Interviewer: The target is the bacterial Trk system potassium uptake protein TrkA.

Target sequence: MRILIVGCGRVGSRLATEFVAEGHRVSMVDQRQEAFRRLPDRFPGQLVLGTGIDEDVLRSAGIESADVFIAVTEDDNTNIMAAQIAQVIYRVPKVILRIYDPERAEVYRGLGLTVICPTRTVADMIEEQVRQDRPVRVSG

Starting minibinder: SDEEKEEALEALEEFIEENPDEEDLPEDMKAVIKAYRKYMNGEVEDEDDEVILEMILAQVRNL

Here is the predicted structure of the unmutated complex.
């Protein structure tokens, strides 16, 4: 698949490394040239310097043919805006983003985006699973 | 905080013991369990990064 990743930080660089190892075509977007140093030597994917909310940058990175778009910068606002551009304007079939703020994460899940929110994820997931396994209390 | 992480790990360990068939769990929950096991085994340094990584990997691998 063609995968476009915005944010070449600790998570983004590892995702890129995993996806190229699985045979995917990967493009990385980051505003900082030094961020690309996290990638292994001779990284086979495309590197594009720029912001993930600039359509010229995103087109250079291949957003028009992307199967998957992933926004994992350190800024929730950037991730949200980039994901909405990918979903609404370019209609990328799979759009995934990281949001740290759990209240904002809930809002954007309600809009059909695939949101990864690390805060309270384990406790919330356990509570939701327990509630589903005992539907009488959920239906009440 | 480190206390919140310990409480989450204890709750996760208890949940795993009560649910012997992990294959029936939601894919995002299986990703979190995998990430925490790697952290507990000393395979990774940051559990938050690993949780995010495994959840995104699961989302893409199930396409």
């Amino acid at each position: 698949m063609r995968i476009l990743i915005v944010g070449c930080g600790r998570v983004g660089s590892r995702l890129a490394t995993e996806f190229v190892a699985e045979g995917h075509r990967v493009s990385m977007v980051d505003q900082r040239q030094e961020a690309f140093r996290r990638l292994p030597d001779r990284f086979p994917g495309q590197l594009v310097l720029g912001t993930g909310i600039d359509e010229d940058v995103l087109r250079s990175a291949g957003i028009e043919s992307a199967d998957v778009f992933i926004a994992v910068t350190e800024d929730d606002n950037t991730n949200i805006m980039a994901a909405q551009i990918a979903q609404v304007i370019y209609r990328v079939p799979k759009v995934i983003l990281r949001i740290y703020d759990p209240e904002r994460a809930e809002v954007y899940r309600g809009l059909g985006l695939t949101v990864i929110c690390p805060t309270r994820t384990v406790a919330d997931m356990i509570e939701e699973q327990v509630r589903q396994d005992r539907p009488v209390r959920v239906s009440g | 905080s480190d206390e919140e992480k310990e409480e989450a790990l204890e709750a996760l360990e208890e949940f795993i013991e009560e649910n012997p068939d992990e294959e029936d769990l939601p894919e995002d929950m299986k990703a979190v369990i995998k990430a925490y096991r790697k952290y507990m085994n000393g395979e990774v340094e940051d559990e938050d990064d690993e949780v995010i990584l495994e959840m995104i990997l699961a989302q893409v691998r199930n396409l």

Designer: Nothing here has been made or tested; all structures and binding effects are predictions.

Interviewer: Is A8→F + L12→F + V60→Y predicted to outperform the starting design?

Designer: No, it falls far short. The original residues meet target V122, I126 and F19, respectively. The variant has no reliable pose, perhaps because the aromatic rings crowd these contacts.

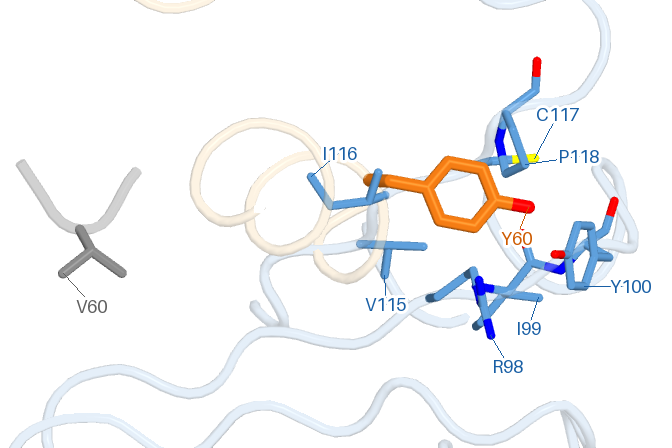
V60→Y overlaid on the earlier pose near target R98, Y100 and I116, with the old side chain gray, the new orange and target residues blue. Dashes in these pictures mark polar contacts in a single prediction; a bond that most other predictions lack is treated as absent in the text.

Interviewer: True or false: V32→A + E50→D strengthens predicted binding.

Designer: False; it gets much weaker, with no dependable pose. V32 rests against target M125, and E50 forms a salt bridge with target R14. Shorter side chains may not reach.

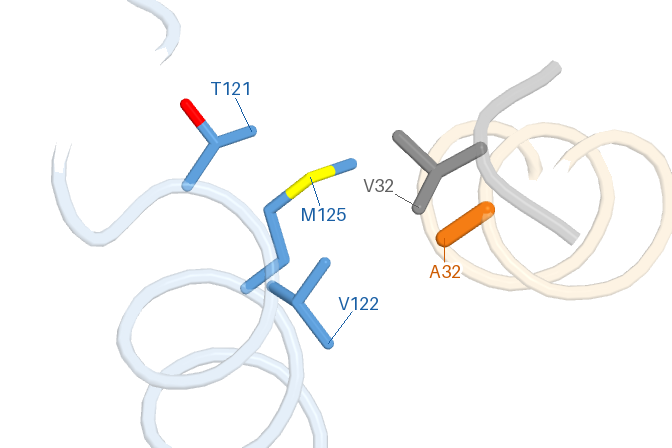
V32→A overlaid on the earlier pose, with target T121, V122 and M125.

Interviewer: Is F15→T + L63→M likely to gain or lose affinity?

Designer: Likely neither, so the starting design stays. T15 gives up the ring's contact with target I126 and only grazes Q129. M63 keeps target M1 and K94 and adds V68.

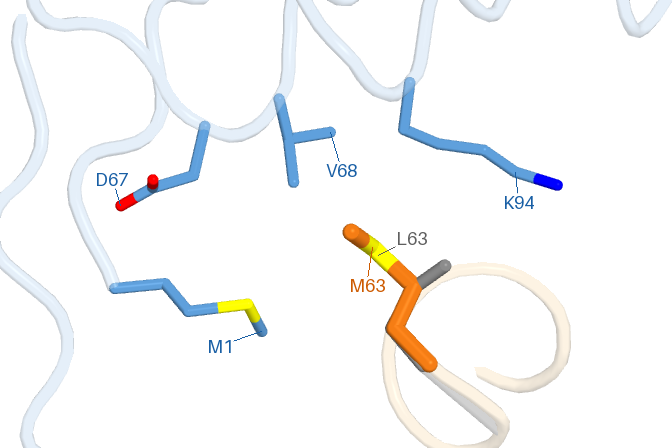
L63→M with target M1, V68 and K94.

Interviewer: Should E47→F + I52→L bind better or worse?

Designer: Better, by prediction, and it becomes the working design. F47 brushes target V122, where glutamate had no steady contact. L52 keeps target V11, R98, I116 and P118. Binder A11 and V51 gain contacts with target I126 and P118, suggesting a snugger hydrophobic fit.

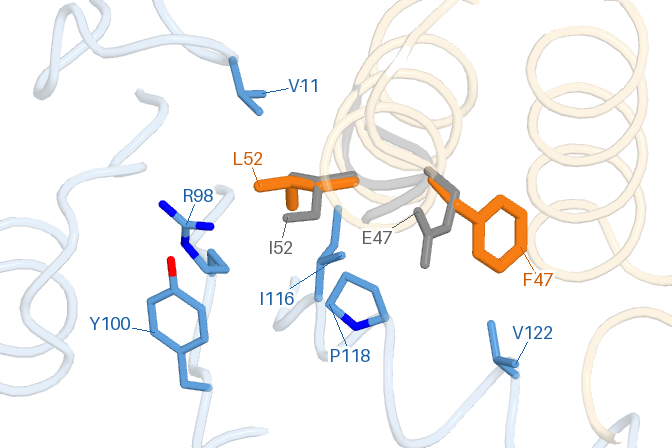
I52→L + E47→F with target V11, R98, I116, P118 and V122.

Interviewer: Is L12→I + V32→Y expected to beat that working design?

Designer: No, it underperforms. Y32 keeps valine's target partners, T121, V122 and M125. But I12 loses target M125 and I126 and just skims V122, so leucine's shape may suit this helix 1 position better.

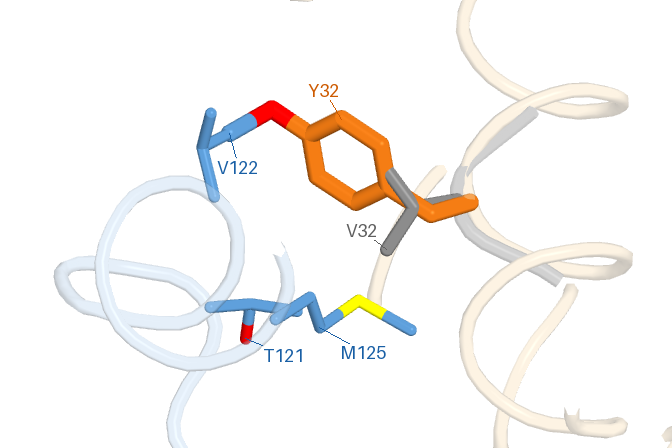
V32→Y with target T121, V122 and M125.

Interviewer: True or false: F15→E + E18→K + F47→M improves modelled binding.

Designer: False; it weakens greatly. F15 lay against target M125 and Q129, whereas E15 sits near target D133, where like charges probably repel. Binder K18 and M47 lose their predecessors' light contacts, and binder A11 and L12 leave target I126.

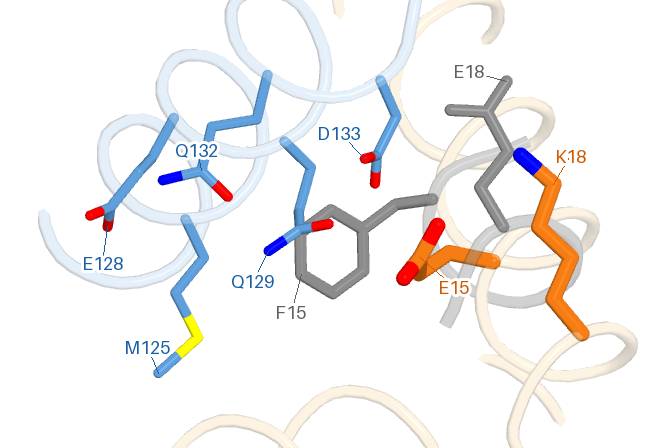
F15→E + E18→K with target M125, Q129, Q132 and D133.

Interviewer: How would you assess the affinity of A8→V + L53→Y?

Designer: It is likely to gain, and both substitutions carry forward. A8 only grazed target I126, while V8 nestles against T119, V122 and A123, plausibly filling spare room. Y53, like leucine, lies against target R14 and L15.

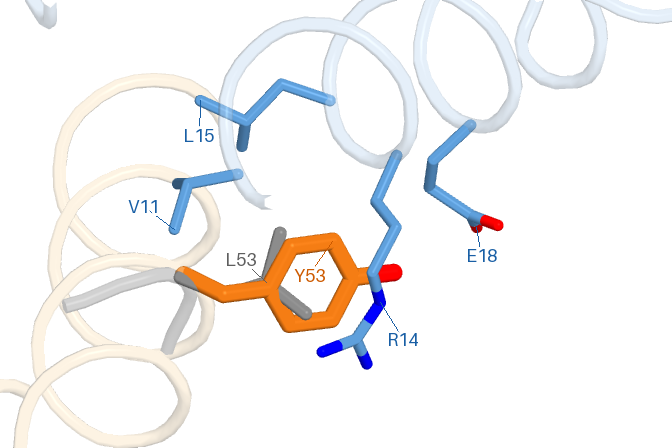
L53→Y with target V11, R14, L15 and E18.

Interviewer: Would V8→L + D28→E + Y53→L bind better or worse?

Designer: Worse, the prediction says. L8 trades target T119 and A123 for I126, E28 slips off target M125, and L53 keeps tyrosine's partners. Binder D48 also loses its hydrogen bond to target T119, and binder D49 its salt bridge to target R98.

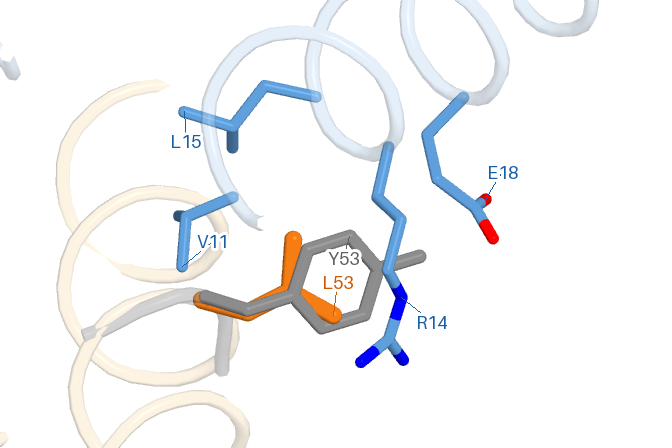
Y53→L with target V11, R14, L15 and E18.

Interviewer: Is D28→E + V32→A + A58→V predicted to outperform the working design?

Designer: No, it does far worse and cannot be placed reliably. D28 and V32 both touched target M125, while A58 had no steady partner. Alanine at 32 again accompanies a lost pose, though never as the only substitution.

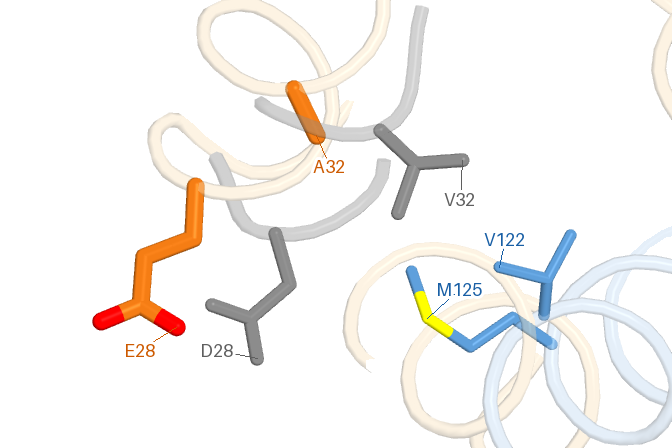
D28→E + V32→A overlaid on the earlier pose, with target V122 and M125.

Interviewer: True or false: E50→A + R61→K strengthens computed binding.

Designer: False; it drops sharply. A50 cannot pair with target R14, and K61, though still positive, loses arginine's salt bridges to target E18 and E22. Binder D49 also parts from target R98. Losing these charge pairs together probably explains the drop.

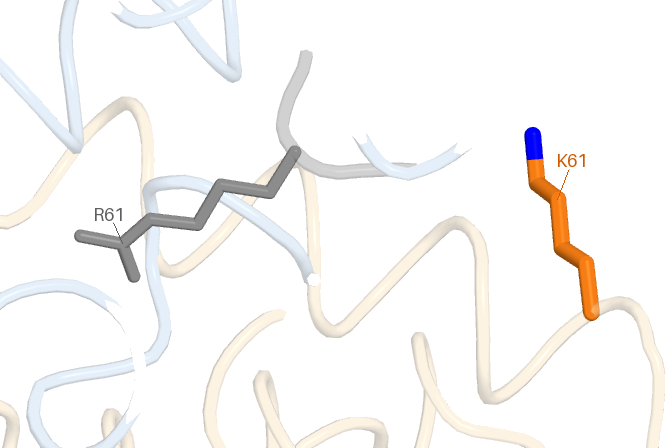
R61→K with the old binder overlaid on the new pose and no target residue close enough to draw.

Interviewer: Is V8→F + L52→M likely to gain or lose affinity?

Designer: Likely to lose a great deal. F8 retains only target A123 from valine's contacts, so the ring may be too bulky. M52 trades target V72 for P118 and keeps leucine's other partners.

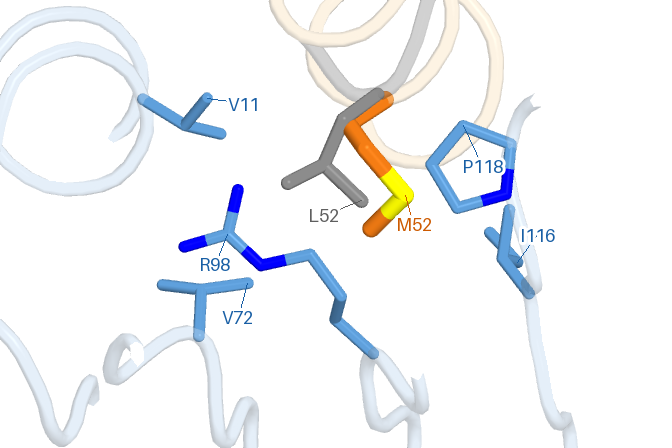
L52→M with target V11, V72, R98, I116 and P118.

Interviewer: What about D28→N + R61→M, better or worse?

Designer: Predicted binding is much worse, and the pose is uncertain. D28 touched target M125. Methionine at 61 offers target E18 and E22 neither a charge nor a hydrogen bond donor, which may contribute.

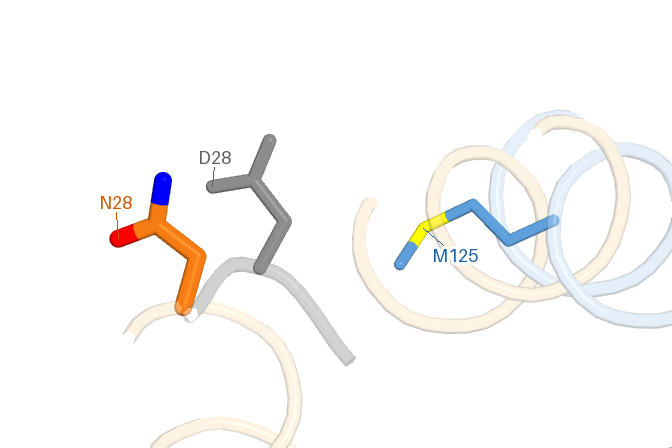
D28→N overlaid on the earlier pose, with target M125.

Interviewer: Is E4→H + V8→Y + Y53→K expected to come out ahead?

Designer: No, it underperforms. H4 loses glutamate's salt bridge to target R120, and Y8 leaves target T119 and A123. K53 pairs with target E18 but also sits near the positive R14, which may offset that gain.

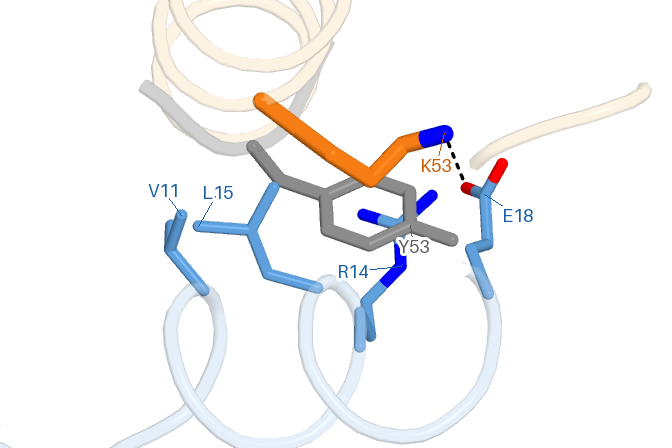
Y53→K with target V11, R14, L15 and E18.

Interviewer: True or false: D49→W + Y53→M strengthens predicted binding.

Designer: False; it is far weaker, with no trustworthy pose. D49 paired with target R10 and R98, which a bulky, neutral tryptophan cannot do through charge. Replacing Y53 beside target R14 and L15 may also matter.

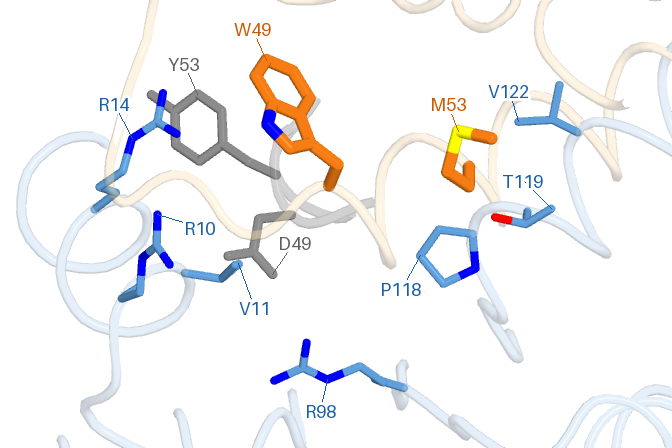
Y53→M + D49→W overlaid on the earlier pose, with target R10, V11, R14 and R98.

Interviewer: Would you expect K5→E + M55→L + Q59→L to gain or lose affinity?

Designer: It is likely to gain, and becomes the working design. L59 exchanges glutamine's hydrogen bond to target K94 for hydrophobic contact with I96. L55 keeps target I116 and M125 but drops T121, and position 5 still only brushes target T119. Leucines may suit the target's nonpolar strand residues, though no substitution is isolated.

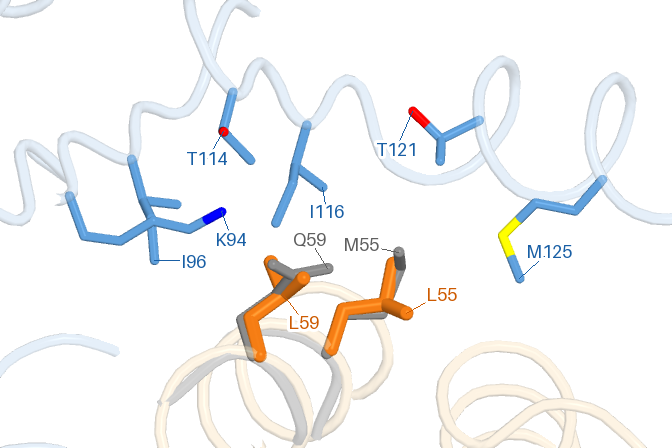
M55→L + Q59→L with target K94, I96, I116 and M125.

Interviewer: Should V8→I + Y53→K + V60→I bind better or worse?

Designer: Much worse, as modelled. All three keep their target partners, and I60 adds target V68 alongside F19. The contacts don't explain this drop.

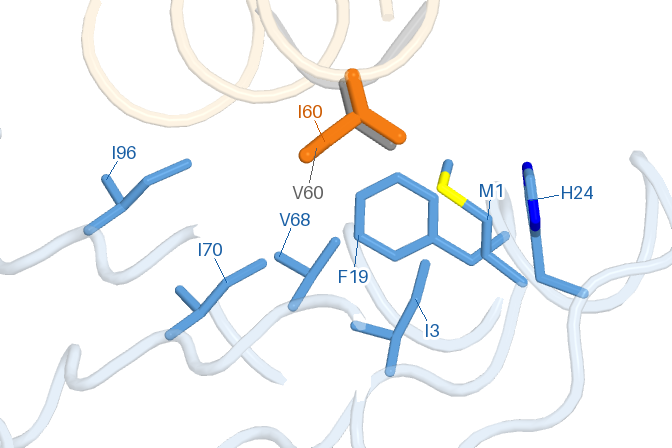
V60→I with target F19, V68, I70 and I96.

Interviewer: Is E5→Q + V8→N + N19→Q predicted to beat the working design?

Designer: No, it underperforms. Binder positions 5 and 19 remain peripheral. N8 hydrogen bonds to the backbone of target T119, but puts a polar group against V122 and A123, which may be costly. Binder L52 and L55 also lose target V72 and M125, respectively.

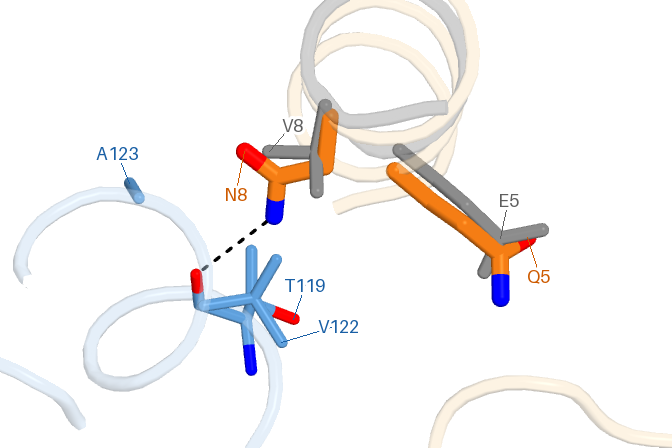
V8→N + E5→Q with target T119, V122 and A123.

Interviewer: True or false: E4→D + D28→T + R61→Q improves computed binding.

Designer: False; it is essentially unchanged, so nothing carries forward. D4 still skims target T119, and T28 loosens the contact with target M125. Q61 replaces arginine's salt bridges with a hydrogen bond to target E22, so a neutral polar partner seems tolerable there.

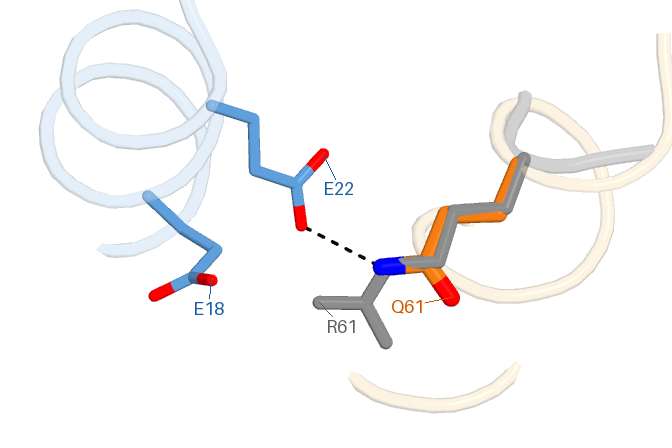
R61→Q with target E18 and E22.

Interviewer: Is V8→I + D24→E likely to gain or lose affinity?

Designer: Likely neither, and the working design stays. I8 matches valine's contacts with target T119, V122 and A123, while E24 loses a faint touch on target R137. This suggests the earlier drop with I8 owed more to Y53→K or V60→I.

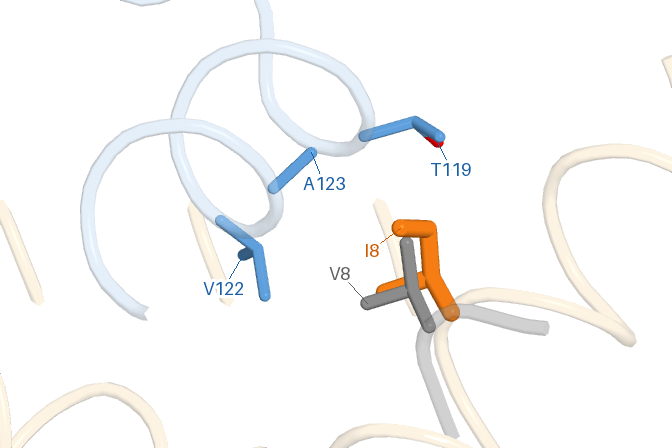
V8→I with target T119, V122 and A123.

Interviewer: Which design is best overall?

Designer: The one carrying K5→E + A8→V + E47→F + I52→L + L53→Y + M55→L + Q59→L. It is predicted to bind far better than the start, with a confidently modelled interface.

Final sequence: SDEEEEEVLEALEEFIEENPDEEDLPEDMKAVIKAYRKYMNGEVEDFDDEVLYELILALVRNL

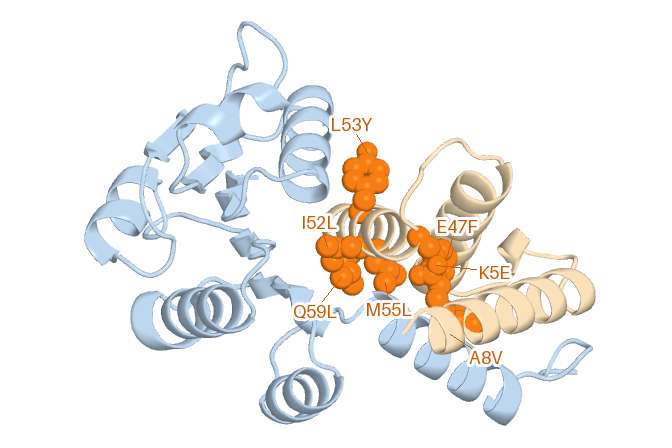
The final complex, with the target pale blue, the binder pale orange and side chains that differ from the start as orange spheres.

Interviewer: What does this target want from a binder?

Designer: The predictions favor a hydrophobic face on binder helix 3. Its L52, L55, I56, L57, L59 and V60 cover target V11, L15, F19, I70, I96 and I116, with binder Y53 against target R14 and L15. On helices 1 and 2, they favor valine or isoleucine at 8, leucine at 12 and valine at 32, against the target helix running from T119 to I126.

Around that core, they favor acidic binder residues at 49 and 50 for target R98 and R14, and arginine or possibly glutamine at 61 for target E22.

They disfavor aromatics or asparagine at binder position 8, glutamate at 15, alanine at 32, lysine at 53, and losing the charge pairs at 49 and 50. Every design changes several residues at once, so each preference is an inference.